The target was a DUF3455 domain-containing protein from Burkholderiaceae: MSGCATSAQPPTANDSLPADLRASPNEVLKEVLTANGDQTYVCRRTPSAVAGGSQLLWAEQGSEATLVAADKQSAGTVVPGPHFIAYDGSYVIGTPLAEHQIGANTLTWVRYKAKFDAARRPGEGRFADVTSIQRIDTKGGLPPQPDCTVEGVRLLVPYAATYMIYREQSAAPLTTSSATSTATSTANPVD

The starting design was a 63-residue minibinder: VIDFENDKEEVEELLRILEENDKYEEFRRFFKDPKKFRKFRREAKENGGSFSLLRAIIAFLQR

Predicted starting complex, target first:
Amino acid sequence: MSGCATSAQPPTANDSLPADLRASPNEVLKEVLTANGDQTYVCRRTPSAVAGGSQLLWAEQGSEATLVAADKQSAGTVVPGPHFIAYDGSYVIGTPLAEHQIGANTLTWVRYKAKFDAARRPGEGRFADVTSIQRIDTKGGLPPQPDCTVEGVRLLVPYAATYMIYREQSAAPLTTSSATSTATSTANPVD
Amino acid sequence: VIDFENDKEEVEELLRILEENDKYEEFRRFFKDPKKFRKFRREAKENGGSFSLLRAIIAFLQR
Repeated sequence: MSGCATSAQPPTANDSLPADLRASPNEVLKEVLTANGDQTYVCRRTPSAVAGGSQLLWAEQGSEATLVAADKQSAGTVVPGPHFIAYDGSYVIGTPLAEHQIGANTLTWVRYKAKFDAARRPGEGRFADVTSIQRIDTKGGLPPQPDCTVEGVRLLVPYAATYMIYREQSAAPLTTSSATSTATSTANPVD
Repeated sequence: VIDFENDKEEVEELLRILEENDKYEEFRRFFKDPKKFRKFRREAKENGGSFSLLRAIIAFLQR
């Protein structure tokens, strides 16, 4: 059992990811948010050599979900873009860096770099210091088939996922006496 | 056709509402419970074929 492991922690979810989905060494996990919601699609005419020039396909618009923190309270919402919006008004935009099909018949797992829209960045708040986000452990979210029949109709497909939220690792504590004392290999014995 | 630029404008509108009208606590109180949020989304979805979650939230906060 992993409880018998000597000094090493058990592997994290991050450690099990493909290398390009892993957080950078300069990042630390800030929080884990569970999403339950819908992946959204619109029926669009799409170029296709197979269908004689075009066909109607579900075009992905993005995710809409509440984000639930470890304390079981909703922390905010994710909406297409994706935009991650906290209830305190802070928000972050995810820009895809890497994407892998990991689970069968579900949404891909994605690593996002954090991007902040310059026009309305609040500077503080829950998502103000986010550097990257991983969408992992996805369930559902894919249309039953790629084709659709009525142009312009929307489809909402239930999905769940885990969003791993990262911030930049703090520099070593630089405050004077008590913060130095609380750097901590000995403050409470572990293991 | 959904335009991601429209979603950006809706996000900015939500943020403005939360800051200008002290709607932050109303937003948090109503939507902090995942069951209430899921119910709200379901009901808003059933009422419109062109449903946007952001537009539904904005409309709720402006009642």

The site lay mostly on the target's strands. It included nonpolar and aromatic side chains (V79, I85, Y87, Y91, L156), charged ones (D38, E64, R120, R154) and small loop residues such as G37 and S74. All structures and outcomes described here came from computational prediction, and none was measured. Each variant was compared with the reference, the best design up to that point, beginning with the starting design.

## Variant 1: I2L and F37V

The binder's I2, in the N-terminal loop, became leucine, and F37, in helix 3, became valine. Their original contacts were unknown, since the starting design could not be placed reliably on the target. The pair was evaluated for its effect on binding, and the predicted call was neutral. Placement remained uncertain, and neither replacement was kept.

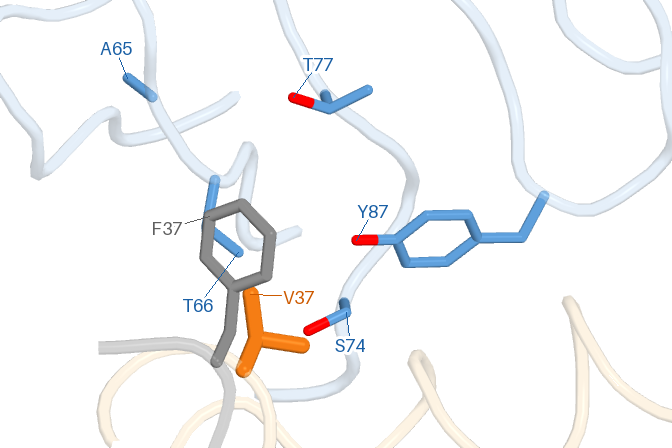
F37V near target A65, T66 and T77, with the old side chain in gray, the new one in orange and target residues in blue. Only one of the repeated predictions is pictured each time, with dashes for its possible hydrogen bonds; a bond that most other predictions lack is treated as absent in the text.

## Variant 2: F37T and L54N

The binder's F37 became threonine and L54, in helix 4, became asparagine, again without known contacts to start from. With these replacements, affinity was predicted to fall. No dependable pose emerged to explain why, although exchanging hydrophobic side chains for polar ones may have weakened packing. The starting design remained the reference.

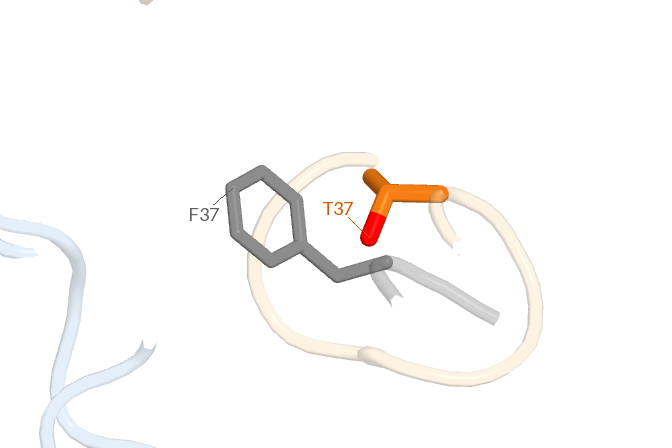
F37T, with the old binder superimposed on the new pose and no target residue near enough to draw.

## Variant 3: F31L and F51Y

Leucine replaced the binder's F31 in helix 2, and tyrosine replaced F51 in a loop; neither phenylalanine had assignable contacts. The prediction was a better binder, and this variant became the reference.

The binder now adopted a defined pose. L31 lay against target G76 and Y87 and hydrogen-bonded through its backbone to S74, whereas Y51 only grazed target R154. The smaller leucine may have let helix 2 settle against the target, but neither replacement was tested alone.

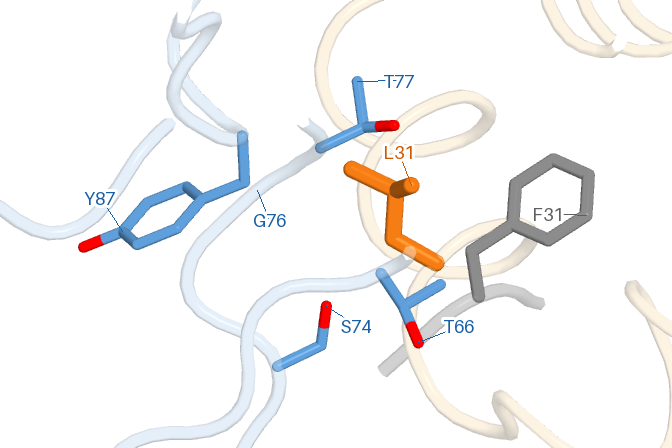
F31L among target S74, G76, T77 and Y87.

## Variant 4: R16D and S52H

The binder's R16, in helix 1, had brushed target R120, and its loop residue S52 had brushed E64 and R154. Carrying R16D and S52H, the binder was predicted to bind far worse than the reference, and it lost its defined pose. A bulky histidine may have crowded the loop against the target, although the charge reversal at position 16 could also have contributed.

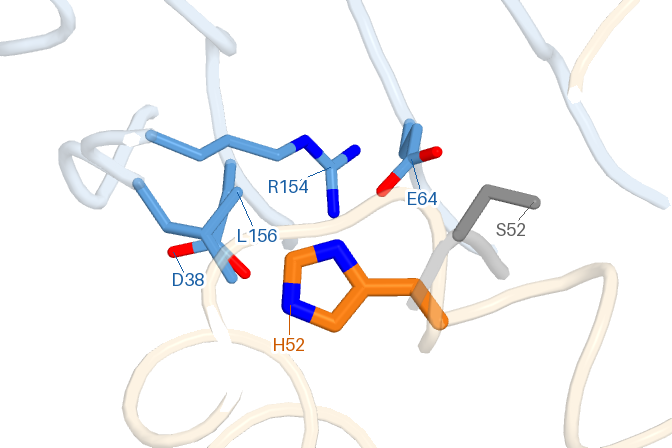
S52H near target E64, R154 and L156, with the variant overlaid on the earlier pose.

## Variant 5: R28L and K32Q

Both replacements fell in the binder's helix 2, where R28 had rested on target Y87 and K32 had only just reached S74. For R28L with K32Q, the predicted outcome was a large loss of affinity. The variant could not be positioned with confidence. Arginine often lies favorably across aromatic rings, so losing its contact with Y87 was one plausible cause.

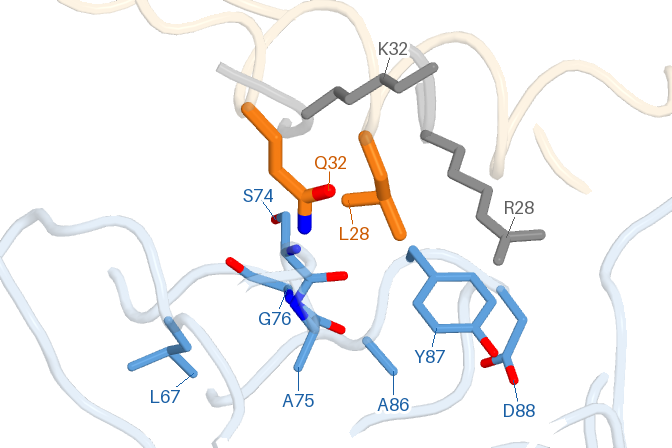
R28L and K32Q near target S74, Y87 and D88, with the variant overlaid on the earlier pose.

## Variant 6: V1D and Y24G

The binder's terminal V1 had made marginal contact with target E60, while Y24, in helix 2, had packed against D88. The V1D and Y24G variant was modelled as engaging the target far less strongly than the reference did. No reliable pose remained. Glycine removes the aromatic ring and tends to destabilize helices, and either effect might have mattered.

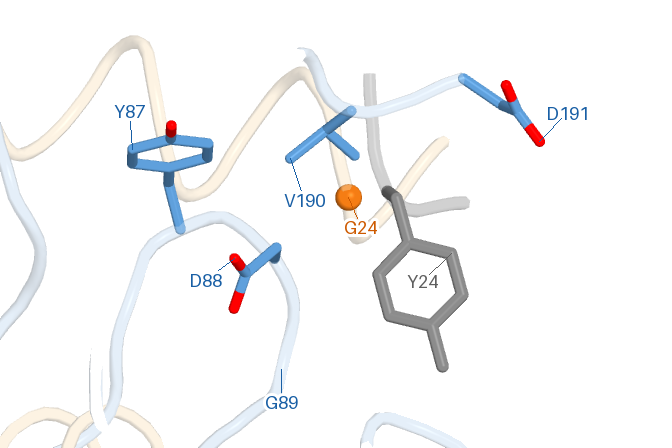
Y24G near target Y87, D88 and G89, with the variant overlaid on the earlier pose.

## Variant 7: K32N and P34E

Asparagine replaced the binder's K32, which had scarcely met target S74, and glutamate replaced P34, a helix 3 residue with no stable target contact. The computed effect on binding was strongly favorable, and this variant became the reference, retaining F31L and F51Y.

N32 packed against target S74 and hydrogen-bonded to its backbone, while the binder's L31 gave up its own bond to S74. E34 found no steady partner. The short amide probably suited this loop, and removing proline may have helped helix 3, but the contributions were not separated. Glutamine at position 32 had been tried only alongside R28L, so the two amides could not be compared directly.

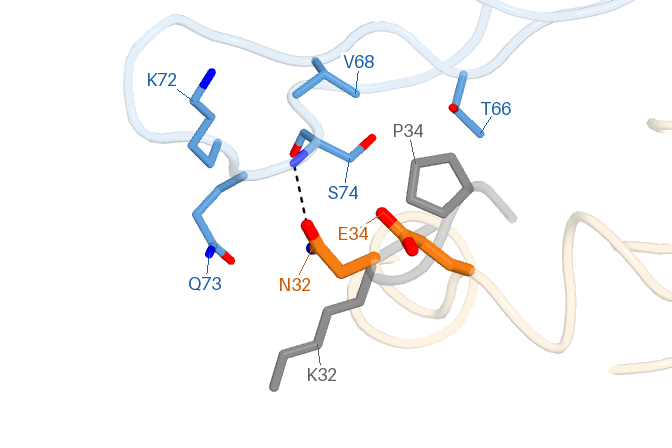
K32N and P34E beside target T66, K72, Q73 and S74.

## Variant 8: R16D and K45T

In the new reference, the binder's R16 had no persistent target contact, whereas K45, in helix 3, formed a salt bridge with target D38 and leaned on L156. With R16D and K45T, affinity was expected to fall.

D16 gained a salt bridge with target R120, while T45 kept L156 but lost D38. Among other shifts, the hydrogen bond to the backbone of target G37 passed from the binder's R41 to R38. Threonine is short and uncharged, and the new ion pair apparently did not compensate for what was lost.

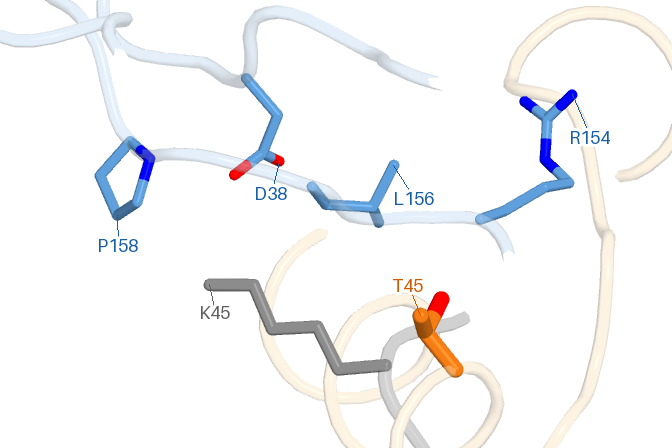
K45T with target D38, R154, L156 and P158.

## Variant 9: K45T and S50T

Threonine replaced both the binder's K45, the partner of target D38 and L156, and its loop residue S50, which had lightly touched R154. The prediction was a far worse binder.

Both threonines packed against target R154, but the salt bridge from position 45 disappeared, as did the backbone hydrogen bond between binder G48 and R154. The binder's R41 left target G37 for E64. A branched side chain at position 50 may have distorted the loop, compounding the loss of lysine.

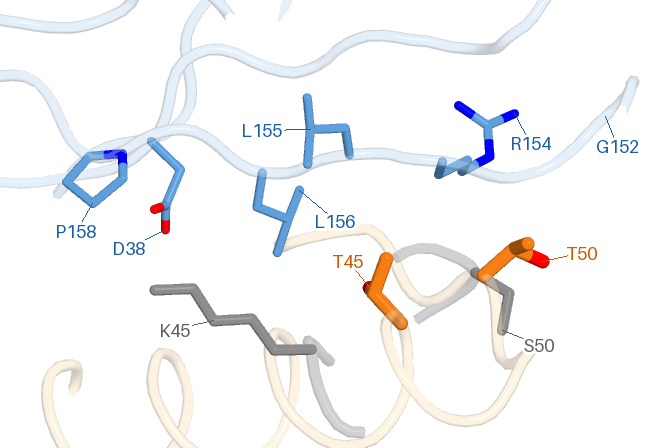
K45T and S50T near target D38, R154 and L156.

## Variant 10: D7P and K45T

The binder's D7, in helix 1, had rested against target P80, and K45 had engaged D38 and L156. Carrying D7P and K45T, the binder was predicted to bind worse than the reference.

P7 touched target H83 as well as P80, but T45 again retained only L156. Hydrogen bonds from binder R41 to target G37 and from binder G48 to target R154 were also lost. The recurring pattern suggested that the K45 salt bridge mattered, although K45T was never tested alone.

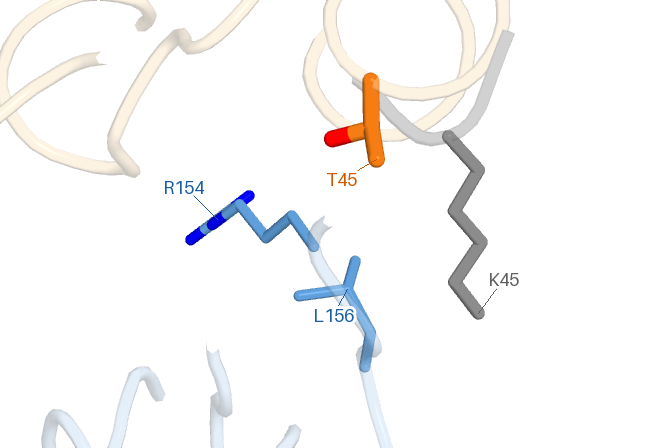
K45T near target R154 and L156, with the old binder superimposed on the new pose.

## Variant 11: D7L and L15G

In the binder's helix 1, D7 had contacted target P80, and L15 had nestled against G89, Y91 and R120. For D7L with L15G, the predicted outcome was a loss of affinity. L7 reached target V79 in addition to P80, but G15 kept only a glancing contact with R120. The lost leucine packing, perhaps with a less stable helix, probably outweighed the added contact.

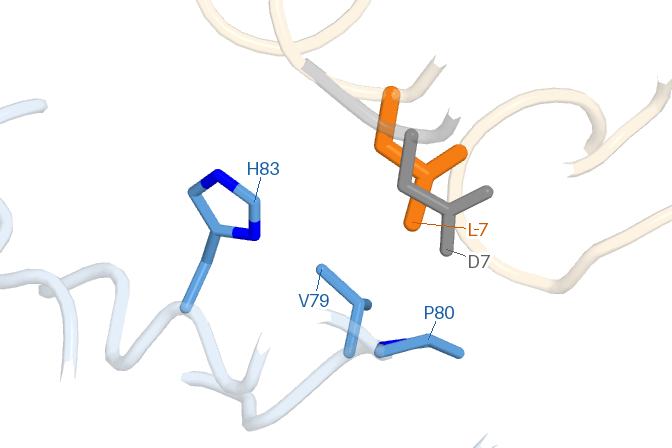
D7L beside target V79, P80 and H83.

## Variant 12: L15Y and K45R

Larger side chains replaced the binder's L15, seated on target G89, Y91 and R120, and K45, which met D38 and L156. The L15Y and K45R variant was modelled as engaging the target far less strongly than the reference did. Its pose was too uncertain to assign contacts. Since arginine preserved the charge, poor steric fit at either position was a plausible explanation.

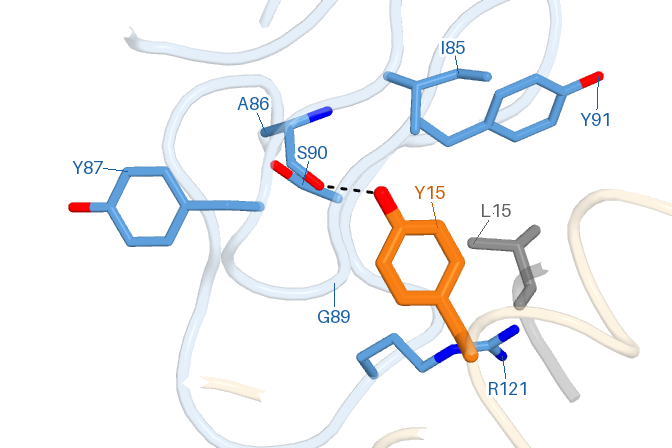
L15Y near target I85, Y87, G89 and Y91.

## Variant 13: I2S and G49D

Both positions lay in binder loops: I2 had skimmed target G81, P82 and Y112, and the backbone of G49 had hydrogen-bonded to R154. When I2S and G49D were evaluated together, the predicted effect on binding was unfavorable.

Neither new residue held a steady contact. The binder's K45 also lost its salt bridge with target D38, and R41 shifted from G37 to E64. Glycine may have permitted a loop conformation that aspartate could not easily adopt, with consequences extending into helix 3.

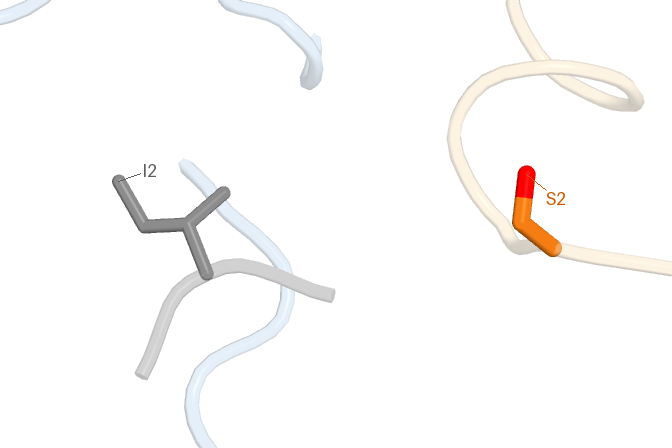
I2S, with the old binder superimposed on the new pose and no target residue near enough to draw.

## Variant 14: F4Y and Y24N

The binder's loop residue F4 had lain against target G81, and Y24 against D88. With F4Y and Y24N, affinity was predicted to fall.

Both contacts persisted, and N24 added a hydrogen bond to the backbone of D88. The binder's L31 regained its bond to target S74, while V11 lost its packing on target Y91. These contacts did not clearly explain the result, though both variants lacking the aromatic ring at position 24 fared worse.

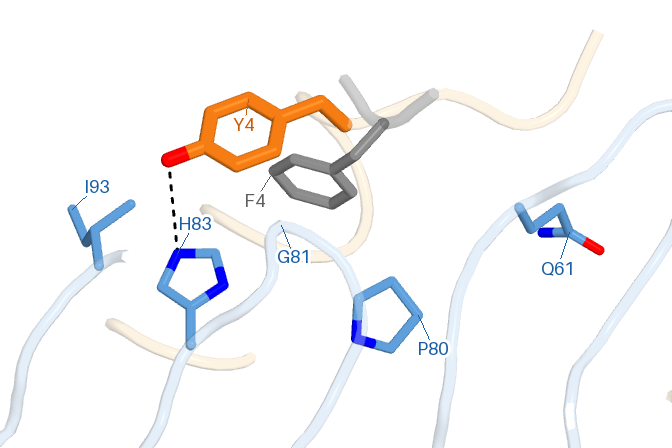
F4Y near target P80, G81 and H83.

## Variant 15: L14I and L53A

The binder's L14, in helix 1, had packed against target I85. L53, in helix 4, had covered target E64 and A65 and hydrogen-bonded through its backbone to E64. For L14I with L53A, the prediction was a far worse binder. No trustworthy pose survived. Alanine may have left a gap, and isoleucine, which branches nearer the backbone, may have fitted the helix poorly.

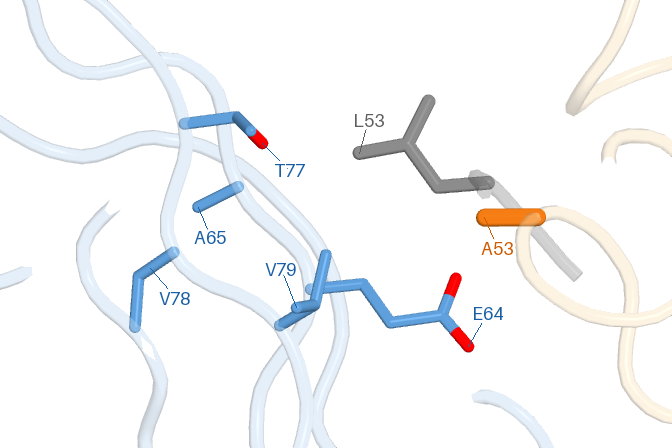
L53A beside target E64, A65, T77 and V79.

## The final design and the target's preferences

The best design overall was variant 7, carrying F31L, K32N, P34E and F51Y: VIDFENDKEEVEELLRILEENDKYEEFRRFLNDEKKFRKFRREAKENGGSYSLLRAIIAFLQR

It was predicted to bind far better than the starting design, and its interface was modelled with confidence.

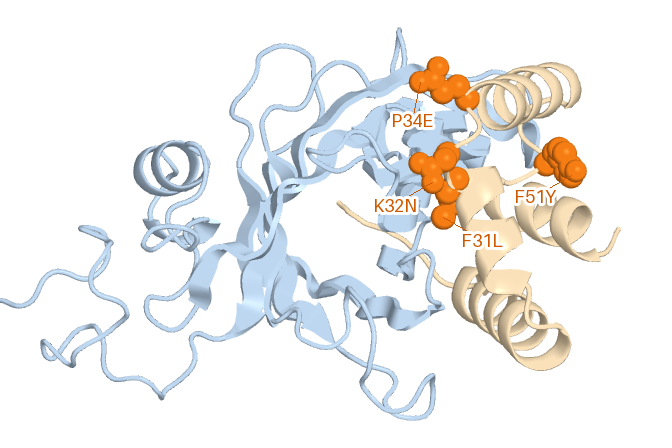
The final complex, with the target in pale blue, the binder in pale orange and side chains that differ from the start as orange spheres.

The predictions favored nonpolar packing by binder V11, L14, L15 and F27 across the target surface around I85, Y87 and Y91, with L53 on A65 and L54 on V79. In helix 2, they favored an aromatic residue at 24, arginine at 28 and leucine at 31 around target Y87 and D88, and asparagine at 32 beside S74. In helix 3, they favored the positively charged R41 and K45 facing target D38, followed by G48 and G49, whose backbones bonded to target R154.

Because replacements always came in pairs, these preferences remained inferences. Within that limit, the predictions argued against shrinking or enlarging the binder's L15, trimming Y24 or L53, removing the charge of K45, or adding bulk at loop positions 49, 50 and 52. They generally favored preserving the established contacts over trading them for new ones elsewhere.